Biochemist: What surface does this 94-residue minibinder cover? Its target is a putative nickel-responsive regulator from the PVC group.

The target sequence is: MSELVRFTVSIEQPLFEQLENLVESSEYANRSEFIRDLIRSKVVAQEWQTDKVLLGTISILYDHHARGLSERLIHHQHHFCGSVMATTHVHLDEHLCAEMIMVRGRGKEISALVDRLGREKGVYHSSLAAGTTGDAVVQSEHGSGAHHKH

The starting binder is: MKKIIFDFDLEEFRKLLKEQGIKSNKEIFALLNKGLQQFANVLSNTEVIPSEVKKLSDNSFSSGITSLDGSIQLTQKITIIDDRIRIEIDIKRN

In silico complex, binder last:
């Protein structure tokens, strides 16, 4: 259980209006929860700059008719320095496949894998969803995450 | 409609996440749900709207994800059964 710290910041009025708009359009209960989540997100981004081992989910969208593409995508996954924990793919139509790839590895190596997959001719999208690290999952998220005690 | 099932060894999964401060089943479910929301975004090529997460038990929850344009609906169920973690995804395209 962490003690709360109160502090004050000064920001320009136009920036404050943008903050209020973001909070109001969000599922967060108040400005403080929004700000705390922003800070947690920045901490996670810093951890991707380190050699910590992380869990990541990679999503790709690609043309499954592109010659040799599936083999090249598998090649990158096999030569990935971390571990591929699971994959699945979904045929969206005769030309498009989406694939979800769950990986374990160092943040830099996972990011490199995402980039290598995305550079392949015939891959239209490659993105990474990273988990939180170092902090507990926010228990009172607005219907997101497992609400665990209602 | 398509159904996808992932099935992992729970102890291996928890060992991976232990050093990162992810210790409870609830935290694991949140991490997996975030990844699946991203995947739904990729499937639909649009923003996605998650429904309220429903806790089915201490070891399972379900949620829905609908693309902003209504073209993709995912329903997911994440459960821990014995020493396995199972992710069931139903995909409906409109």
């Amino acid at each position: 259980m962490s003690e709360l710290v109160r502090f004050t910041v000064s920001i320009e009025q136009p920036l404050f209006e943008q903050l209020e708009n973001l909070v109001e359009s969000s599922e967060y209960a108040n400005r403080s929860e929004f700000i705390r989540d922003l800070i947690r997100s920045k901490v996670v981004a810093q951890e991707w700059q380190t050699d910590k081992v992380l869990l990541g989910t990679i999503s790709i969208l690609y043309d499954h008719h592109a010659r040799g593409l599936s083999e090249r995508l598998i090649h990158h996954q096999h030569h990935f320095c971390g571990s591929v924990m699971a994959t699945t793919h979904v045929h969206l139509d005769e030309h498009l496949c989406a694939e979800m790839i769950m990986v374990r590895g160092r943040g830099k190596e996972i990011s490199a894998l995402v980039d290598r997959l995305g550079r392949e001719k015939g891959v239209y999208h490659s993105s990474l969803a990273a988990g939180t690290t170092g902090d507990a999952v926010v228990q009172s998220e607005h219907g997101s995450g497992a609400h665990h005690k209602h | 409609m398509k159904k996808i099932i992932f099935d992992f060894d729970l102890e291996e999964f928890r060992k991976l996440l232990k050093e990162q401060g992810i210790k409870s089943n609830k935290e694991i479910f949140a991490l997996l749900n975030k990844g699946l929301q991203q995947f739904a975004n990729v499937l639909s090529n649009t923003e996605v709207i998650p429904s309220e997460v429903k806790k089915l038990s201490d070891n399972s929850f379900s949620s829905g994800i609908t693309s902003l344009d209504g073209s993709i609906q995912l329903t997911q169920k994440i459960t821990i059964i014995d020493d396995r973690i199972r992710i069931e995804i139903d995909i409906k395209r409109n």

Structural biologist: It covers a largely hydrophobic face of the target's beta sheet, mainly using its first strand and two helices. Nothing here comes from an assay; structures and effects on binding alike are computed.

Biochemist: In the first step, what does changing binder Lys2 to Phe do to binding?

Structural biologist: Predicted binding becomes far weaker, so Lys2 stays. On the first strand, it hydrogen bonds to the backbone of target His89, which a phenyl ring cannot do. That loss may matter, but the variant cannot be placed reliably, so its contacts are unknown.

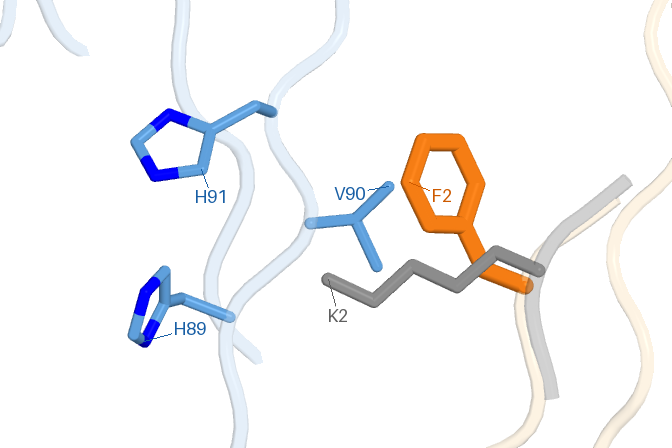
Lys2 to Phe, overlaid on the earlier pose near target His89, Val90 and His91, with the old side chain gray, the new orange and target residues blue. Only one of the repeated predictions is pictured each time, with dashes for its possible hydrogen bonds; a bond that most other predictions lack is treated as absent in the text.

Biochemist: How would Phe13 to Leu, together with Leu16 to Ile, alter engagement?

Structural biologist: Modelled engagement is about the same, and neither is kept. Both original residues, on the first helix, rest against target Leu55 and Met85. Leu13 only grazes them, while Ile16 retains just the contact with target Arg104. This patch seems to tolerate looser packing.

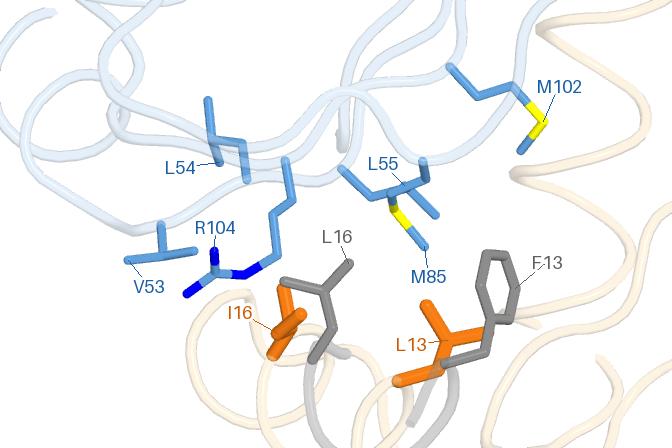
Phe13 to Leu and Leu16 to Ile, near target Leu55, Met85 and Arg104.

Biochemist: With Ile4 to Tyr, does the binder hold more tightly or more loosely?

Structural biologist: More tightly, by prediction, making this the best design so far. The tyrosine preserves this first-strand position's packing against target Thr88 and adds a hydrogen bond to the backbone of target His89. That plausibly helps, although binder Phe6 loses some contacts.

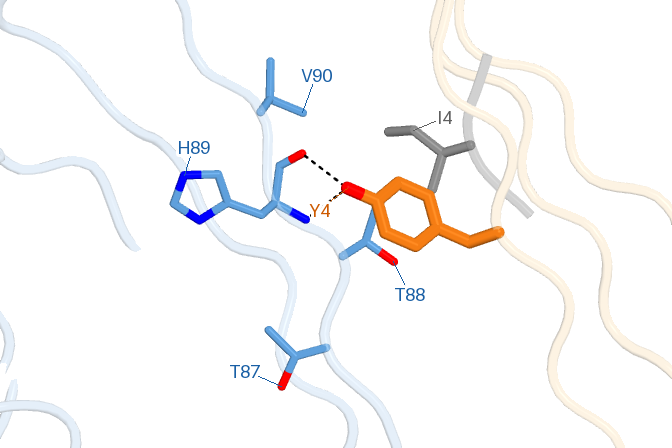
Ile4 to Tyr, near target Thr88 and His89.

Biochemist: Would Gln20 to Met be preferred over that design?

Structural biologist: Yes, it is predicted to bind better, and it is carried forward with Tyr4. Both side chains lie against target Leu54 and Leu55 from the first helix. Methionine gives up a hydrogen bond to the backbone of target Leu55, so a nonpolar group may simply suit these leucines better.

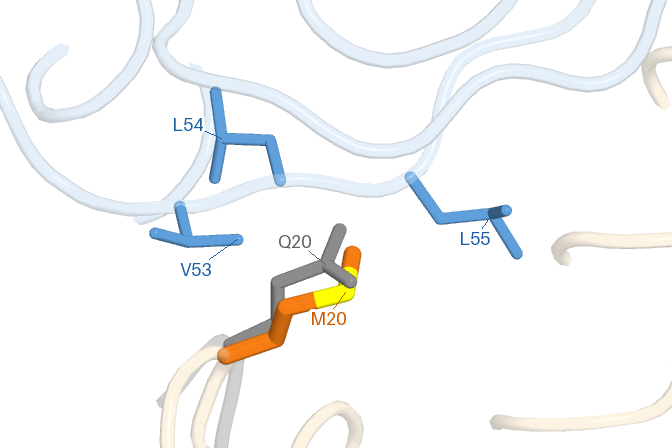
Gln20 to Met, superimposed near target Val53, Leu54 and Leu55.

Biochemist: If I change Gly35 to Gln, does binding go down?

Structural biologist: Yes, predicted binding drops sharply, and glycine stays. On the second helix, it skims target Thr57, Ser59, Met100 and Ala129. Glutamine gains a hydrogen bond to Thr57, but binder Gln38 loses its bond to target Ser59. Perhaps the added bulk disturbs how the helix sits.

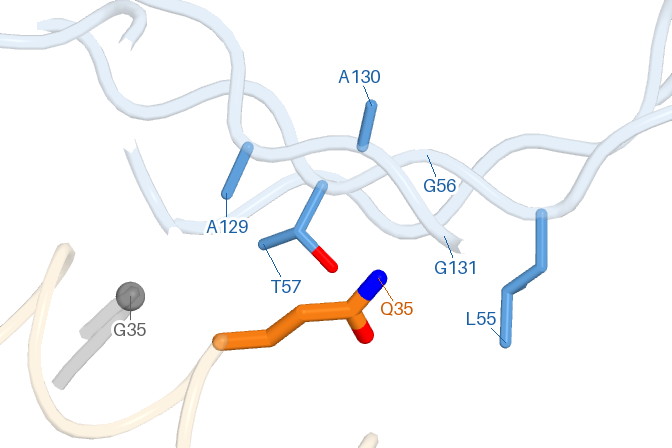
Gly35 to Gln, near target Thr57 and Ala129.

Biochemist: Would Gln38 to Asn make a stronger or weaker candidate?

Structural biologist: Weaker, the prediction suggests, so it is dropped. From the second helix, Gln38 hydrogen bonds to target Ser59 and Ser127. Asparagine keeps the Ser127 bond and packing against target Ala129 but loses target Ser59 and Leu128, probably because it is one carbon shorter.

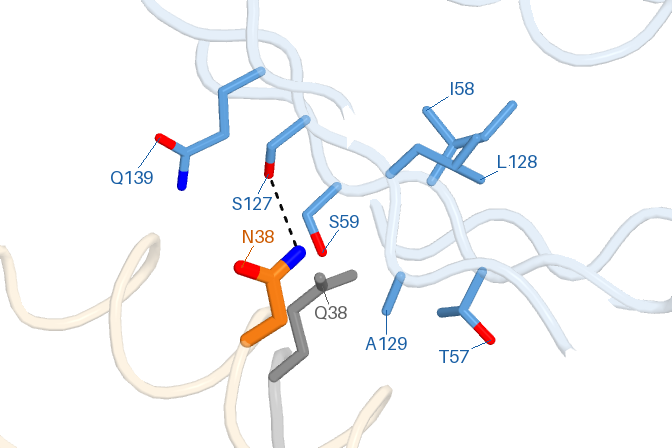
Gln38 to Asn, near target Ser59, Ser127 and Ala129.

Biochemist: What follows from changing both Tyr4 and Phe6 to Met?

Structural biologist: Computed binding becomes stronger, and both join Met20 in the best design so far. The pose shifts. Met4 loses tyrosine's hydrogen bond but adds target Val90 to its packing, while Met6 keeps target Ala86 through Thr88 and reaches target Met100 and Met102. Binder Ile5 gains a backbone hydrogen bond to target Thr88. Flexible side chains may let the strand settle better, though neither change can be credited alone.

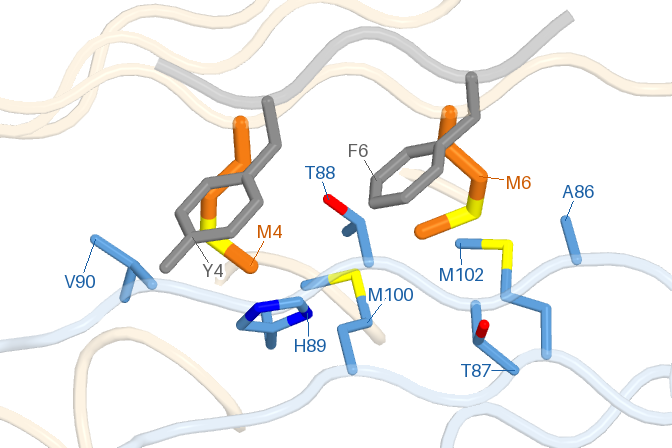
Tyr4 to Met and Phe6 to Met, superimposed near target Thr88, Val90, Met100 and Met102.

Biochemist: How would pairing Gly35 to Gln with Gln38 to Asn affect engagement now?

Structural biologist: It weakens predicted engagement, and the pair is set aside. Gln35 hydrogen bonds to target Thr57, while Asn38 keeps the bond to target Ser127 but loses the packing there. Shortening one side chain apparently fails to offset enlarging the other.

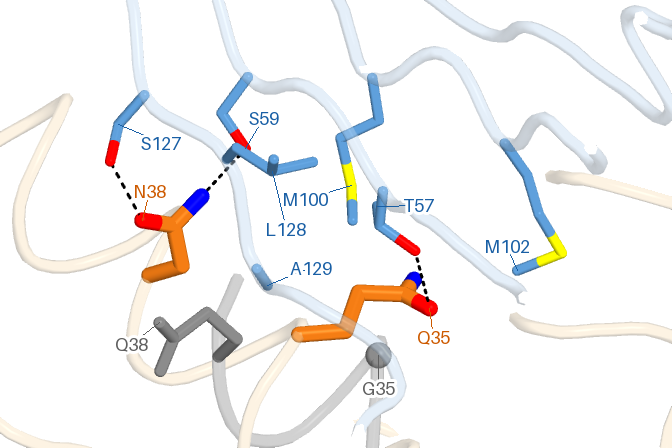
Gly35 to Gln and Gln38 to Asn, near target Thr57, Ser127 and Ala129.

Biochemist: Is binding tighter or looser with Asn45 to Gly?

Structural biologist: Neither; it is expected to bind about as well, and Asn45 remains. This loop position makes no lasting contact with the target in either form.

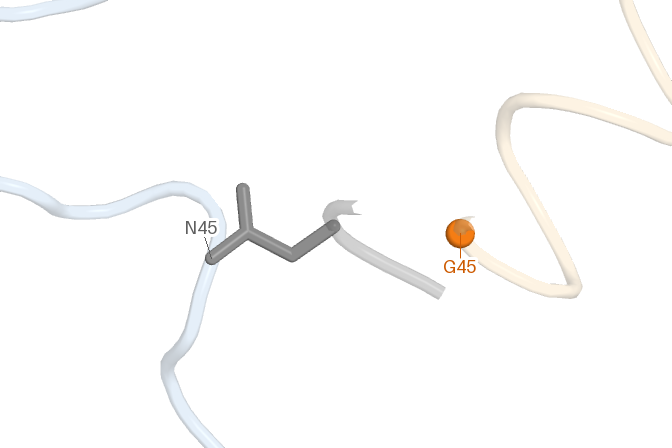
Asn45 to Gly, with no target residue close enough to show.

Biochemist: Would Gly35 to Gln plus Asn45 to Gly be preferable?

Structural biologist: No, the best design so far has better predicted binding. The loop position still makes no stable contact, while Gln35 presses against target Thr57 and Ala129, which glycine only brushes. The earlier single changes point to Gln35 as the likely cause.

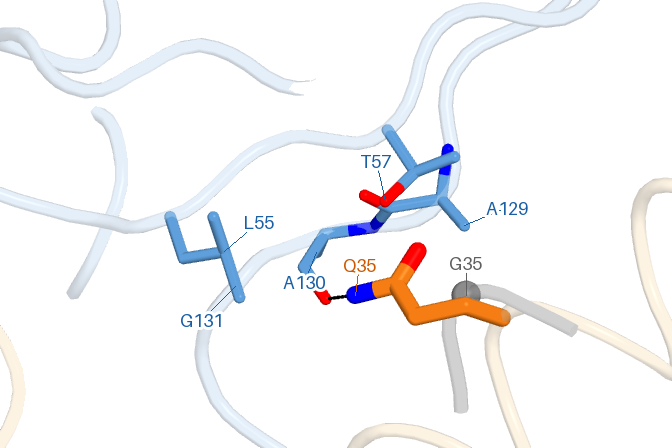
Gly35 to Gln, near target Leu55, Thr57 and Ala129.

Biochemist: Does binding fall if Leu31 goes to Phe?

Structural biologist: Yes, it falls in the model, so Leu31 stays. This second-helix residue touches target Gly131, and the ring adds target Leu55. Elsewhere, however, binder Glu19 loses its salt bridge to target Arg104, and binder Phe8 and Val42 lose packing. Accommodating the ring may cost more than it gains.

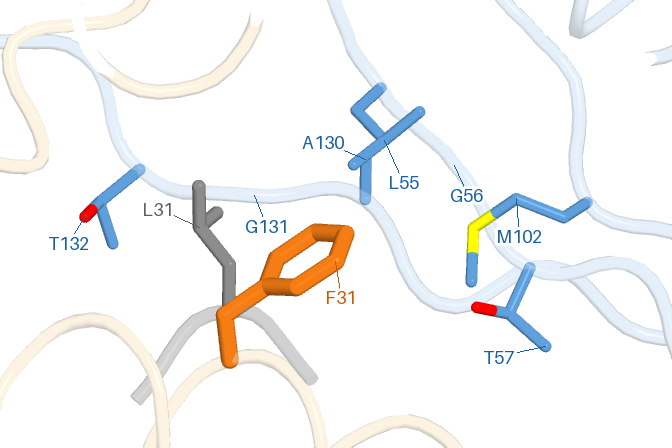
Leu31 to Phe, near target Leu55 and Gly131.

Biochemist: Is the candidate stronger or weaker with Met6 to Gln?

Structural biologist: Weaker, as modelled, and methionine is retained. Met6 spans target Ala86 through Thr88, plus Met100 and Met102; glutamine keeps only Ala86, and the pose shifts. The two are similar in length, suggesting that a polar amide is poorly suited to this greasy patch.

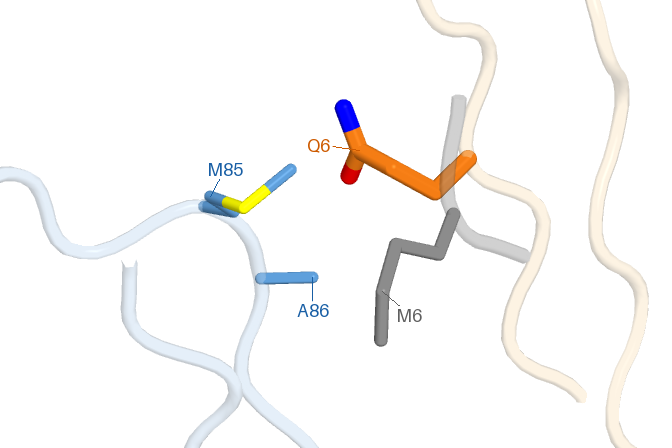
Met6 to Gln, superimposed near target Met85 and Ala86.

Biochemist: What consequence does Ile5 to Val have?

Structural biologist: Essentially none for predicted binding, and Ile5 stays. Either residue hydrogen bonds to target Thr88 through its own backbone, so trimming the side chain probably matters little.

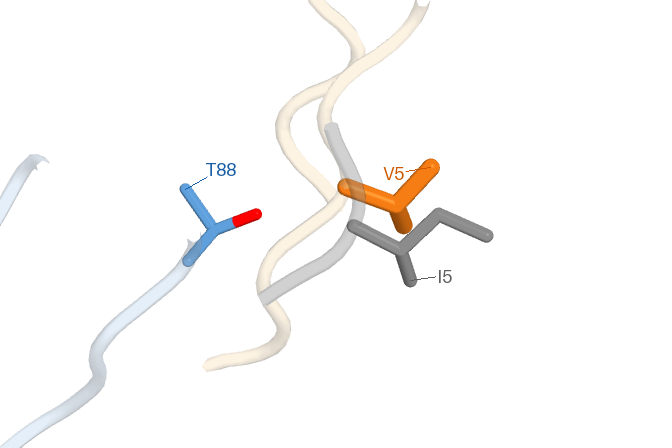
Ile5 to Val, beside target Thr88.

Biochemist: In the next step, how would Phe39 to Leu alter engagement?

Structural biologist: It weakens modelled engagement, so Phe39 is kept. From the second helix, the ring rests on target Ala98 and Met100. Leucine keeps Met100 but trades Ala98 for target Ser59, while binder Leu43 and Ile91 lose touch with target Leu92 and Val90, respectively. The smaller side chain may fill this hydrophobic area less well.

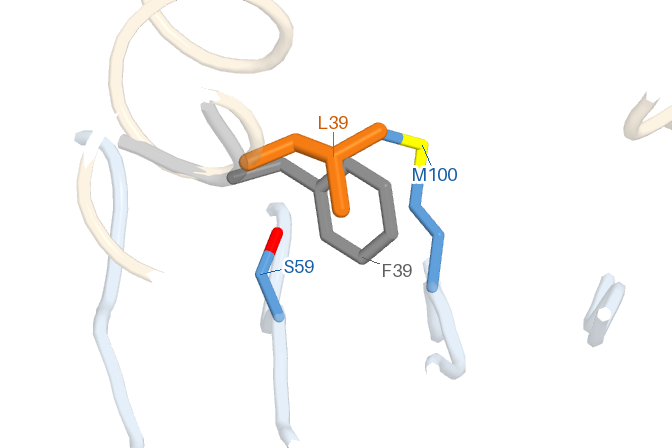
Phe39 to Leu, superimposed near target Ser59 and Met100.

Biochemist: With Gly35 to Gln alone, would the best design so far bind more tightly or more loosely?

Structural biologist: Far more loosely, as computed, so the change is rejected. Glutamine again replaces glycine's light touch with a hydrogen bond to target Thr57, while binder Met20 loses target Leu54. Crowding is plausible, but the contacts don't explain why the paired versions suffer less.

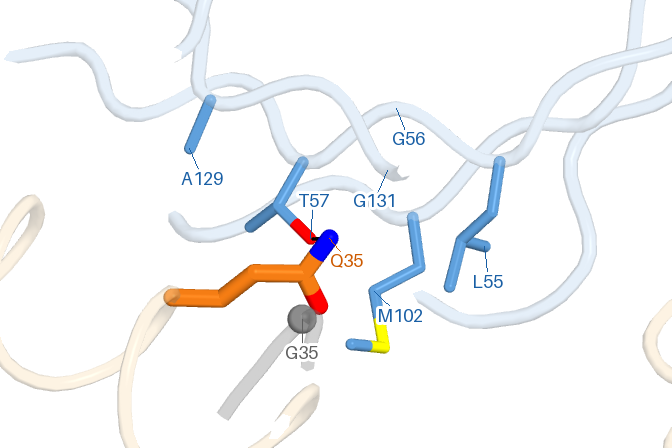
Gly35 to Gln, near target Thr57, Met102 and Ala129.

Biochemist: Would the Glu12 to Asp variant be preferred?

Structural biologist: No, neither version is predicted to bind better, and Glu12 remains. On the first helix, glutamate only grazes target Met85, and the shorter aspartate makes no persistent contact. The charge is preserved, and there seems to be little packing to lose.

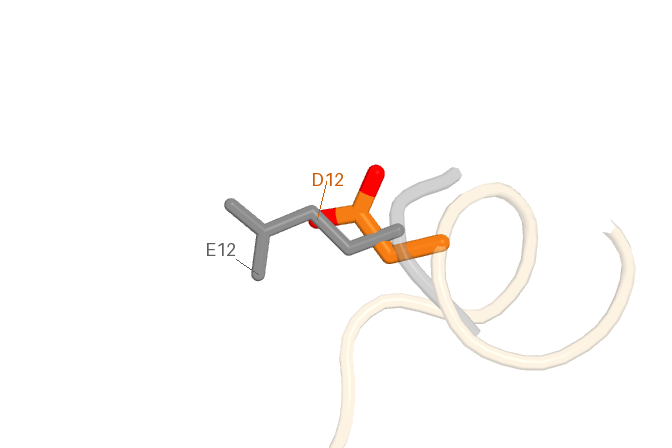
Glu12 to Asp, with no target residue near enough to appear.

Biochemist: If I combine Leu31 to Phe with Asn45 to Gly, does binding go down?

Structural biologist: Yes, predicted binding drops, and neither is carried forward. Phe31 again adds target Leu55 to its contact with target Gly131, while Gly45 has no lasting partner. The pose shifts, binder Met6 loses target Met100, and binder Leu43 loses target Leu92. Given how each change fares alone, the ring is probably responsible.

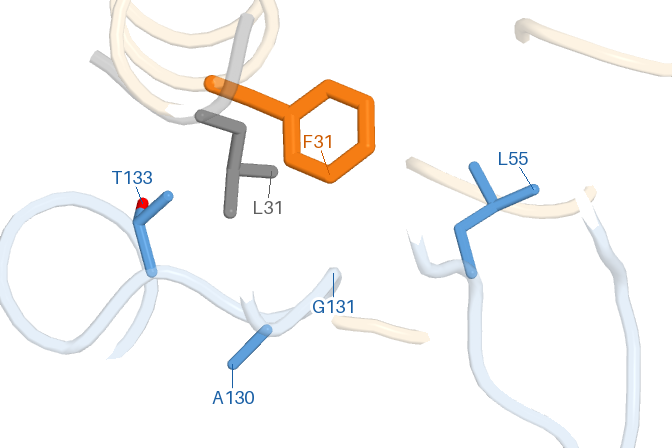
Leu31 to Phe, superimposed near target Leu55, Ala130 and Gly131.

Biochemist: Would Gln37 to Glu give a stronger or weaker candidate?

Structural biologist: Neither; it seems equivalent in the prediction, so Gln37 stays. Although this position lies on the second helix, neither side chain makes sustained contact with the target, which may be why the added charge matters little.

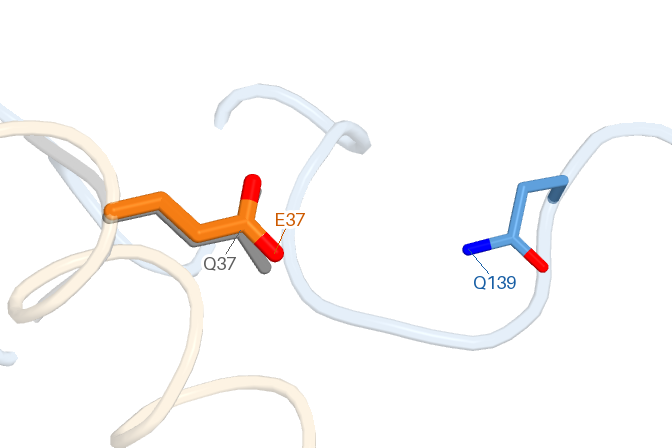
Gln37 to Glu, near target Gln139.

Biochemist: Which design comes out best overall?

Structural biologist: The one carrying Ile4 to Met, Phe6 to Met and Gln20 to Met. It is predicted to bind far better than the starting binder, and its interface is modelled with confidence.

Its sequence is: MKKMIMDFDLEEFRKLLKEMGIKSNKEIFALLNKGLQQFANVLSNTEVIPSEVKKLSDNSFSSGITSLDGSIQLTQKITIIDDRIRIEIDIKRN

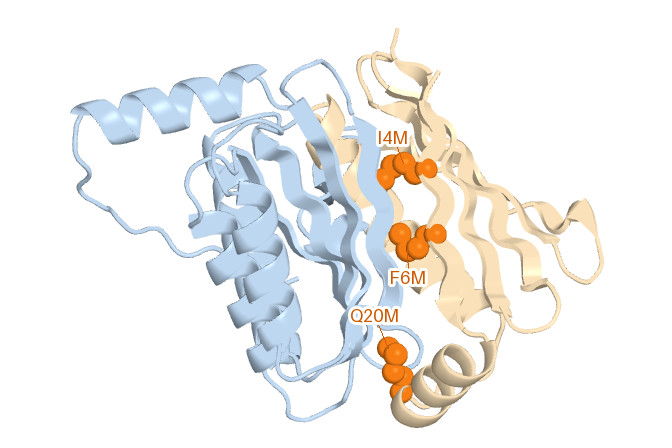
The whole final complex, with the target pale blue, the binder pale orange and the side chains that differ from the start as orange spheres.

Biochemist: So what does this target want from a binder?

Structural biologist: The predictions favor flexible, nonpolar side chains across its sheet: binder Met4 against target Thr88 through Val90, binder Met6 reaching target Met100 and Met102, and binder Met20 beside target Leu54 and Leu55. On the binder's second helix, they favor leucine at 31, tiny glycine at 35, the longer amide of glutamine at 38 beside target Ser127, and an aromatic ring at 39 over target Ala98 and Met100. Polar contacts complete the modelled interface, including binder Lys2 with the backbone of target His91 and binder Glu19 with target Arg104.

The changes tried at binder positions 5, 12, 37 and 45, and at 13 and 16 together, make little predicted difference. The predictions argue most strongly against phenylalanine at 2 and glutamine at 35, and also against a polar amide at 6, a bulky ring at 31, and smaller side chains at 38 or 39.